User: The target is the nickel superoxide dismutase of Shewanella.
Target sequence: MLAKILSQIDRRAPFATVAAHCDIPCKIYDPITAQLAVLTMIRMVDLLEELPAFESMSSNQQAQFIRLIAEKEQHGHKVKDEIRVIWGDYIKQPQLDSYPELHELVHSIMLLASKAKQHIDRTITIELLEKVNRFAEIFWLSKGIAVYVATSPYPPTEKLVYPKLES
Starting nanobody, numbered sequentially along the chain: QVQLQESGGGLVQAGGSLRLSCAASGTIISDIEMGWYRQAPGKQREWVAGISVIDYKFYADFVKGRFTISRDNAKNTVFLQMNSLKPEDTAVYYCNRRGDDEEGDPSPWGKGTQVTVSS

Folding the sequences together gives this model.
Amino acid sequence: MLAKILSQIDRRAPFATVAAHCDIPCKIYDPITAQLAVLTMIRMVDLLEELPAFESMSSNQQAQFIRLIAEKEQHGHKVKDEIRVIWGDYIKQPQLDSYPELHELVHSIMLLASKAKQHIDRTITIELLEKVNRFAEIFWLSKGIAVYVATSPYPPTEKLVYPKLES
Amino acid sequence: QVQLQESGGGLVQAGGSLRLSCAASGTIISDIEMGWYRQAPGKQREWVAGISVIDYKFYADFVKGRFTISRDNAKNTVFLQMNSLKPEDTAVYYCNRRGDDEEGDPSPWGKGTQVTVSS
């Protein structure tokens, strides 16, 4: 009975079977993974926009185009998965009491991540970064940790929310 | 002490625009999440818009697309640009920080600024 239920859940969300989460609550949550995934999507868009029209591409450029699309798609899934884990496992009633807009924010991230996967559009992907940065801000503030914004030191050189951790 | 002074309200026809200002003293608005609220006669104060420490801007559904929150950290001032105003936007508008964890000290409210939208 339990195995049949788990099997049906697995068939409805097959990408979730790639890495089962810990049998023990891991309690390790950090929005940086989702933030980096969005940066990777922006980088893929930038590289895609450097290529000529598909019909004018060499075979090597066509292969690169396909790889860039696949990487962008994979990282769009990763954004959704990482945000869903924190939202589902870390966010409890105290966080929701302080930030009642959290569920709407997460839902908008899910929709916008799907849209960003489907389009080669830097504006959409930047909007996704803004929402994921807001989620990171809420995450750190909910832990009593102040934040700041800084330009990440790698392409695509966009701004991320960082925690002010004591050294 | 924290003091909040709202201004920029007035009478405007439906479809018109107003820009509200909130000058703060006794606190540094760049360090806190600030918001705009409004209260119509006989109703409870309701949240309108917010701006986070990282300048993420968010809005209540009933004003989305029409209002824009912003701030000038050098002037310690928060703004609300109100476009496409409707008669139902008629209210006294207030600024304040989003919830606080001050021990025993509630966030103060200013006098507000009246916005009246005629049809």

Reply: All structures here, and all gains, losses and neutral effects, are computed rather than measured.

User: The binder's S52, in CDR2, hydrogen-bonds to E137 on a target helix. Would S52→R be a gain or a loss for binding?

Reply: A large predicted loss, with no reliable bound arrangement. Arginine might seem a good partner for glutamate, but it is far longer than serine and may be crowded and repelled by the target's nearby R134.

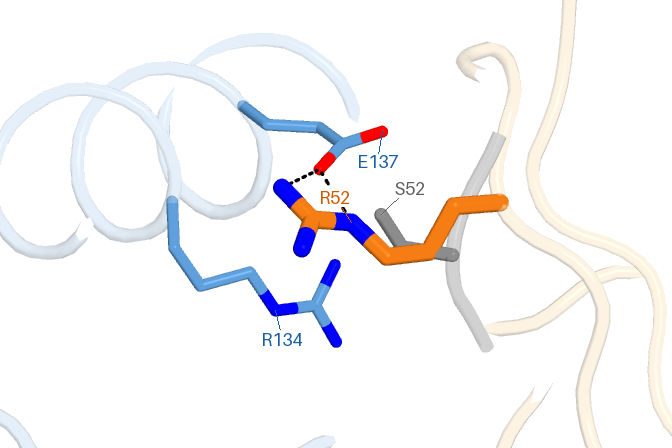
S52→R near target R134 and E137, with the old side chain gray, the new one orange and target residues blue. Dashes in these pictures mark polar contacts in a single prediction; the text follows the consensus of the predictions, so the two can differ.

User: In CDR1, E33 forms a salt bridge with target R134 and lies near the like-charged target E101. In CDR2, Y56 rests against target E130, K131 and R134. Estimate whether E33→K + Y56→F improves, impairs or maintains binding.

Reply: Likely impairs it severely, and the complex becomes uncertain. Lysine would turn attraction to R134 into repulsion, while phenylalanine keeps the ring but drops the hydroxyl. This step cannot separate their effects.

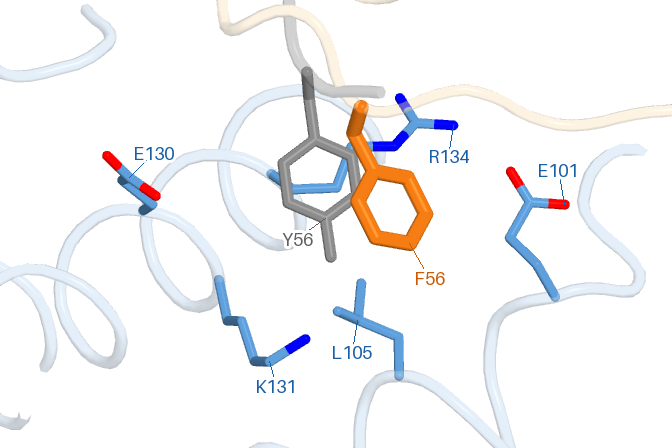
Y56→F among target E130, K131 and R134.

User: Say we engineer Y56→E alone, replacing the ring that lies along those three target residues. Gain, loss or no real change?

Reply: Loss, predicted to be large, with no convincing placement on the target. Glutamate could pair with K131 or R134, but it presumably cannot replace the ring's broad contact, and target E130 could repel it.

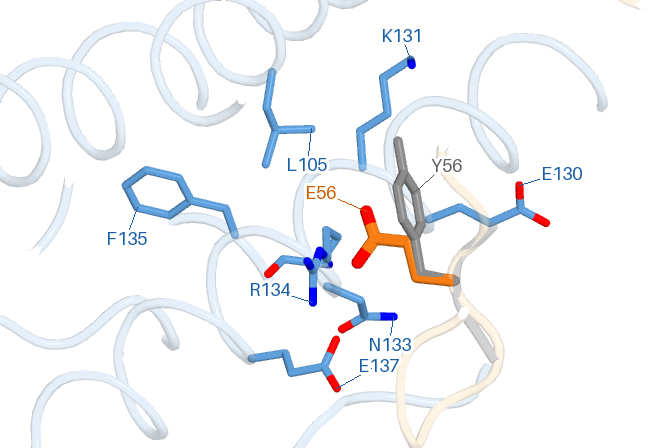
Y56→E laid onto the earlier design's pose, near target E130, K131 and R134.

User: F58, also in CDR2, leans on target E101 and R134. Would F58→S be a gain or a loss?

Reply: A predicted gain, so this becomes the running best. Serine only grazes E101. A bulky nonpolar ring may sit poorly between two charged side chains, and a small polar residue would leave them room and access to water.

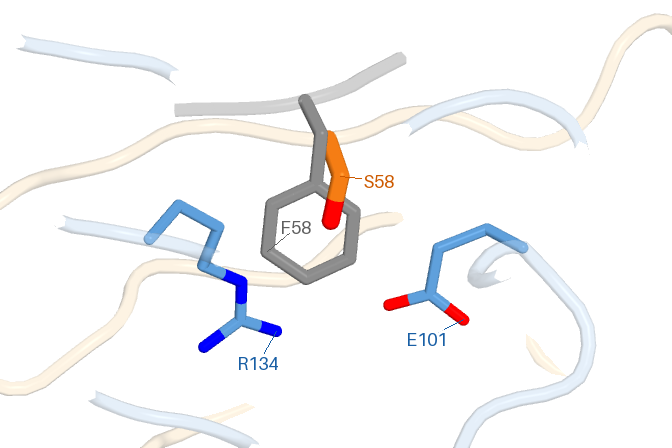
F58→S beside target E101 and R134.

User: In CDR3, the binder's R98 contacts target Y99 and forms a salt bridge with target E101, though it is near the positive R134. Estimate what R98→T does to binding on the running best.

Reply: Likely impairs it greatly, leaving no dependable model of the complex. Threonine removes the repulsion, but it is probably too short to reach Y99 and E101.

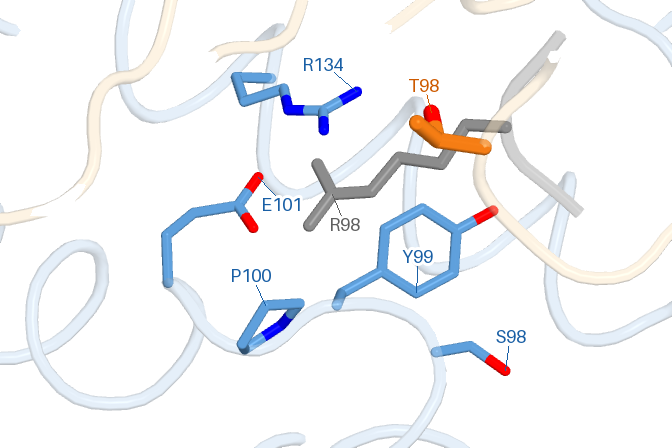
R98→T facing target Y99, E101 and R134.

User: With S58 in place, the binder's Y56 rests only against target R134. Say we make Y56→N. Gain, loss or no real change?

Reply: Loss, and a large one in the predictions, which settle on no clear binding mode. As with glutamate, a smaller polar group seems a poor substitute for a ring lying against arginine.

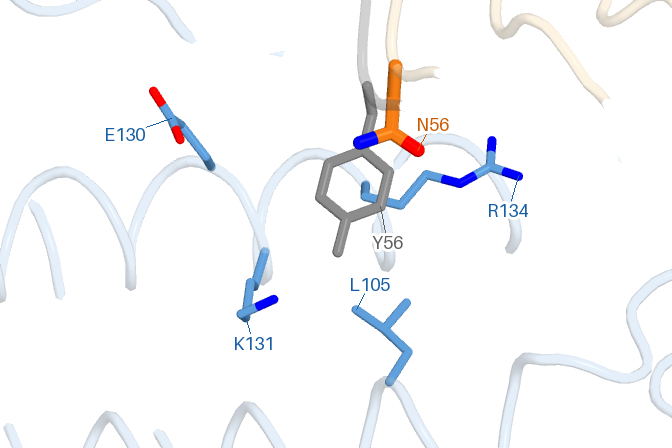
Y56→N near target E130, K131 and R134.

User: The binder's E33 pairs with target R134 but now has both target E101 and E137 nearby. Would E33→R be a gain or a loss?

Reply: A large predicted loss, with the docking left uncertain. Despite the acidic neighbours, this position's direct partner is R134, which a second arginine would probably repel.

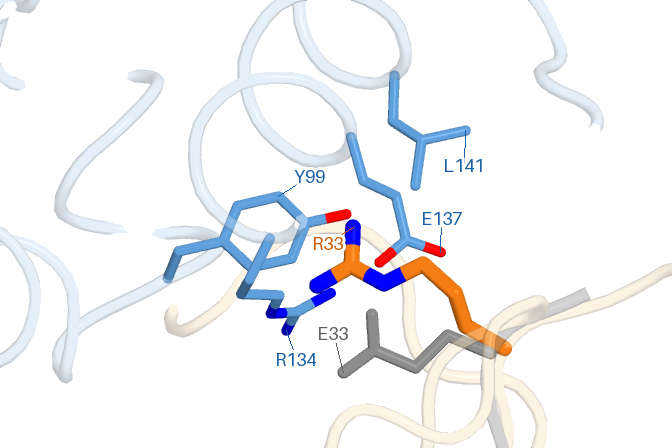
E33→R laid onto the earlier design's pose, near target Y99, R134, E137 and L141.

User: Back to the binder's S52 and its hydrogen bond to target E137. Estimate whether S52→N improves, impairs or maintains binding.

Reply: Likely impairs it badly, and no trustworthy complex emerges. Asparagine is neutral and can donate hydrogen bonds, so the difficulty may be its extra size or different geometry.

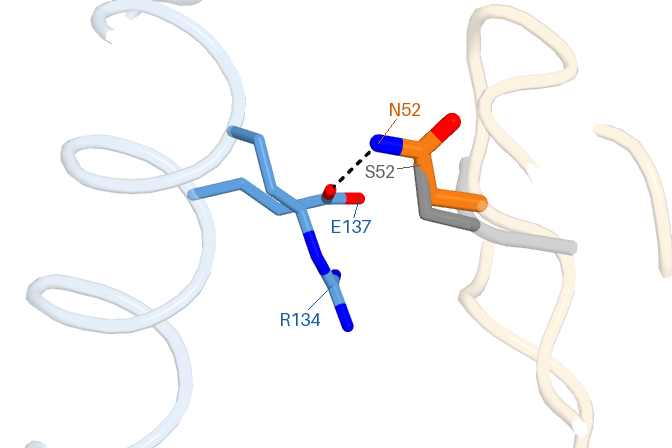
S52→N beside target R134 and E137.

User: Say we put in E33→I, at the binder residue that bridges to target R134. Gain, loss or no real change?

Reply: Loss, predicted to be severe, with the nanobody no longer placed reliably. Isoleucine avoids repelling the target's glutamates, but offers R134 no polar partner. Removing the charge this way appears to cost too much.

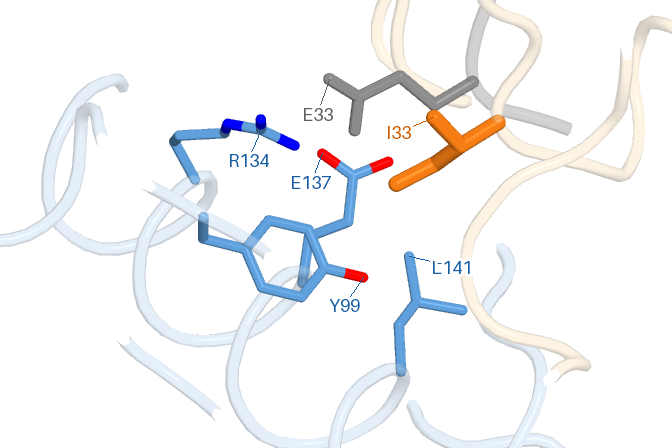
E33→I among target Y99, R134, E137 and L141.

User: The binder's R98 still meets target Y99 and E101, close to R134, while S107, also in CDR3, has no lasting target contact. Would R98→Y + S107→A be a gain or a loss?

Reply: A large predicted gain, and both swaps enter the running best. The binder's Y98 lies against target Y99, P100 and E101 and hydrogen-bonds to E101. A107 stays out of contact. Elsewhere, the binder's E33 gains a hydrogen bond and side-chain contact with Y99, touches target L141 and is no longer close to E101, while the binder's I54 loses touch with target N133.

Tyrosine plausibly supplies the reach threonine lacks, without arginine's repulsion of R134. The contacts point to position 98, but neither swap is tested alone.

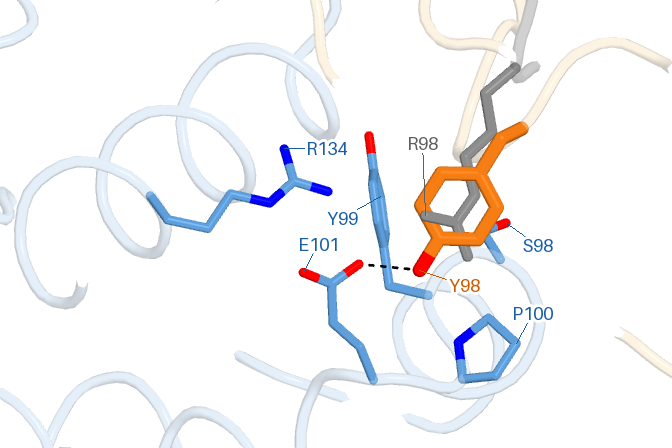
R98→Y beside target Y99, P100, E101 and R134.

User: Next along CDR3, the binder's G99 makes a backbone-to-backbone hydrogen bond with target S98. Estimate the effect of G99→A on binding.

Reply: Likely impairs it sharply, leaving no credible bound structure. Alanine has the same backbone groups, but its methyl may block the close approach or disfavor a loop shape that glycine allows.

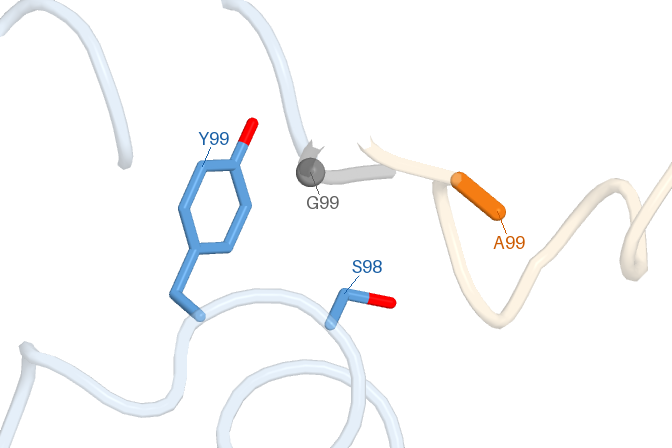
G99→A laid onto the earlier design's pose, by target S98 and Y99.

User: Say we engineer S52→E, where the binder's serine still bonds to target E137. Gain, loss or no real change?

Reply: Loss, a large one by prediction, and the binding mode is unresolved. An acid replaces the hydrogen-bond donor facing another acid. Since positive and neutral replacements also fare badly, size may be the shared problem.

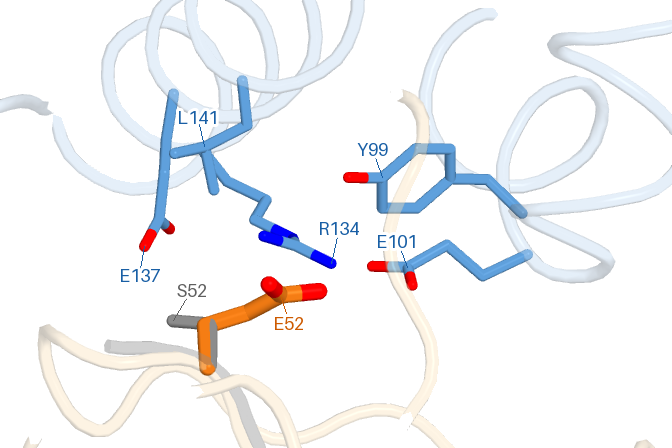
S52→E laid onto the earlier design's pose, near target R134 and E137.

User: The binder's E33 now hydrogen-bonds to target Y99, touches Y99 and L141, and keeps its salt bridge with R134, with E137 nearby. Would E33→Q be a gain or a loss?

Reply: A predicted gain, and it is carried forward. Q33 keeps the Y99 and L141 contacts and hydrogen-bonds to R134. The binder's S52 now touches R134, its Y98 hydrogen-bonds to R134, and its D100 hydrogen-bonds to target Y99. Y98 gives up its packing against target Y99 and P100.

Glutamine keeps glutamate's shape and an oxygen for R134, which arginine and isoleucine do not, and probably relieves repulsion from E137.

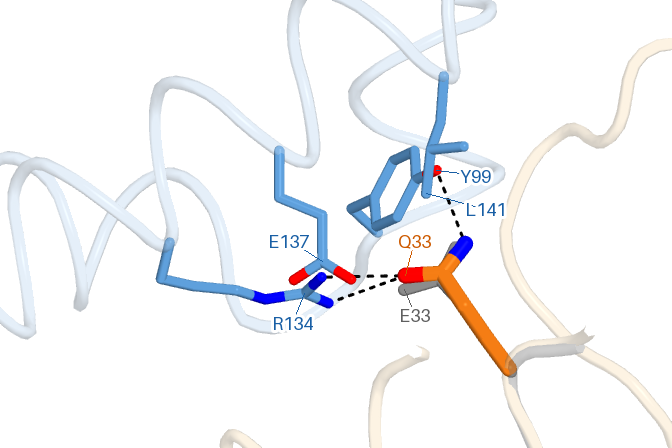
E33→Q among target Y99, R134, E137 and L141.

User: The binder's D101, in CDR3, has no persistent contact with the target. Estimate whether D101→L improves, impairs or maintains binding.

Reply: Likely maintains it, and the running best keeps its aspartate. Leucine finds no steady partner either, which probably explains why such a different side chain matters so little.

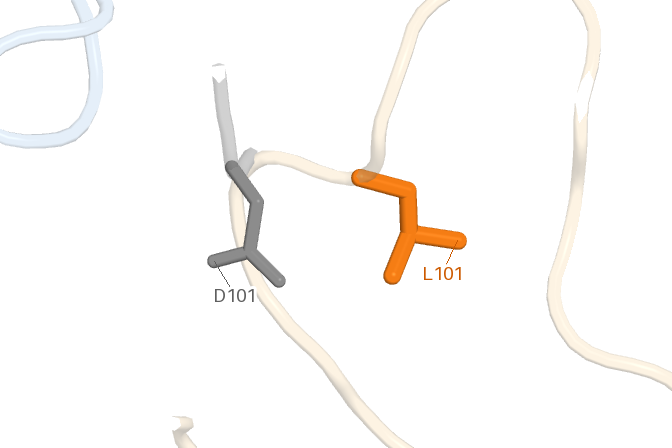
D101→L, with no target residue close enough to draw.

User: The binder's S52 now touches target R134 as well as bonding to E137. Say we make S52→Q. Gain, loss or no real change?

Reply: Loss, predicted to be large, with no well-defined complex. Every replacement tried here is bigger than serine, and all fare badly whatever their charge, suggesting a tight space beside R134 and E137.

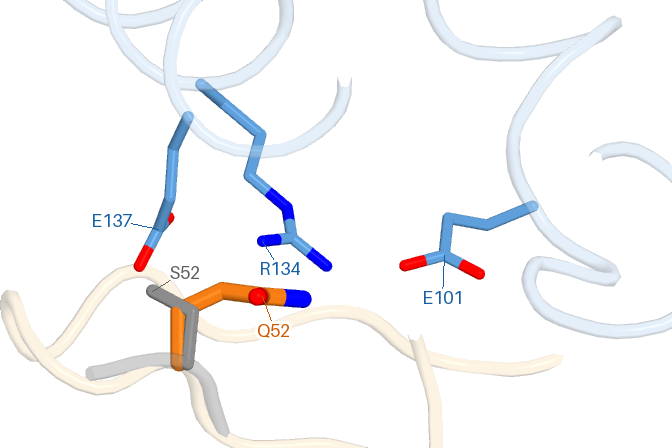
S52→Q laid onto the earlier design's pose, near target E101, R134 and E137.

User: In CDR2, Y56 lies against target R134 and S58 against target E101. Would Y56→L + S58→T be a gain or a loss?

Reply: A predicted loss, so neither is kept. L56 touches target N133 and R134, and T58 adds a hydrogen bond to E101. The binder's framework D61 gains contact and a backbone hydrogen bond with target E104, and its Y98 touches target P100 again.

However, the binder's Q33 loses target L141, S52 loses R134, and V53 loses its backbone hydrogen bond to target E137. The nanobody may shift, trading central contacts for less useful ones, though neither swap can be singled out.

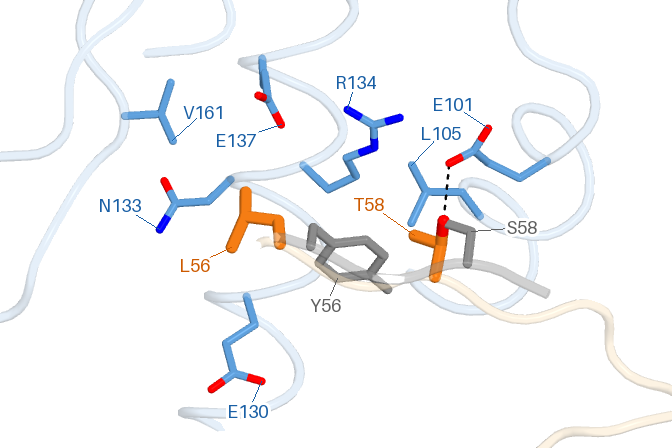
Y56→L + S58→T near target E101, N133, R134 and E137.

User: The binder's E102, in CDR3, makes no steady target contact. Estimate whether E102→Q improves, impairs or maintains binding.

Reply: Likely maintains it, so the running best is unchanged. Glutamine also stays unengaged, and the charge here seems to matter little.

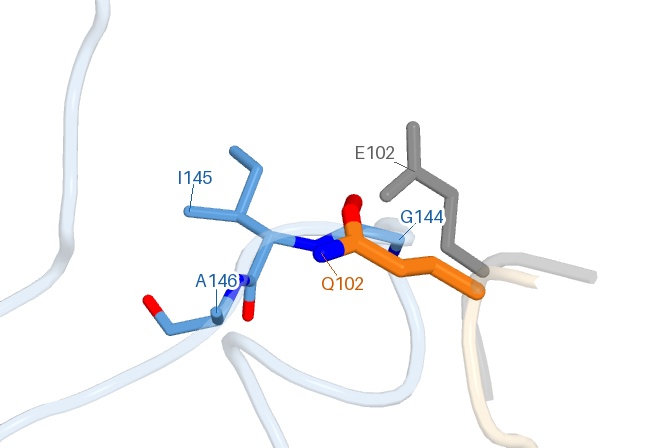
E102→Q near target G144, I145 and A146.

User: Which design comes out best overall?

Reply: The one carrying E33→Q + F58→S + R98→Y + S107→A. It is predicted to bind far better than the start, and its interface is modelled with confidence.
Its sequence: QVQLQESGGGLVQAGGSLRLSCAASGTIISDIQMGWYRQAPGKQREWVAGISVIDYKSYADFVKGRFTISRDNAKNTVFLQMNSLKPEDTAVYYCNRYGDDEEGDPAPWGKGTQVTVSS

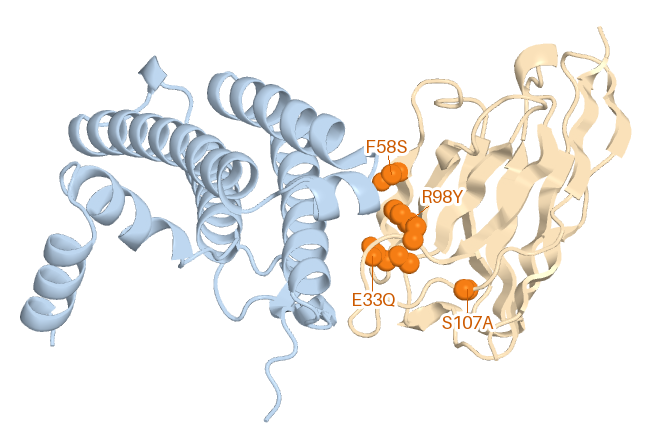
The whole final complex, with the target pale blue, the binder pale orange and the changed side chains as orange spheres.

User: What does this target want from a binder?

Reply: The predictions favor neutral, polar partners for the charged helical patch formed by target E101, R134 and E137. On the binder, that means glutamine at 33 to bond with target Y99 and R134, a small serine at 52 for E137, and serine rather than phenylalanine at 58. They favor tyrosine at 56 against R134, and tyrosine at 98, tested only alongside A107, bonding to E101 and R134. Glycine at 99 appears important for the backbone bond to target S98.

Other modelled contacts go untested by swaps. The binder's V53 and I54 make backbone hydrogen bonds to target E137, and I54 covers target V149 and V161 on the strands. The binder's D100 meets target S98, Y99 and S142. In the framework, W47 rests on target P100 and E101, and K64 pairs with target E104.

The predictions argue against enlarging binder positions 52 or 99, putting arginine or isoleucine at 33, and using smaller polar residues at 56 or 98. The swaps at binder positions 101 and 102 make little predicted difference. Overall, they favor side chains that fit and hydrogen-bond over charges chosen simply to oppose a neighbour.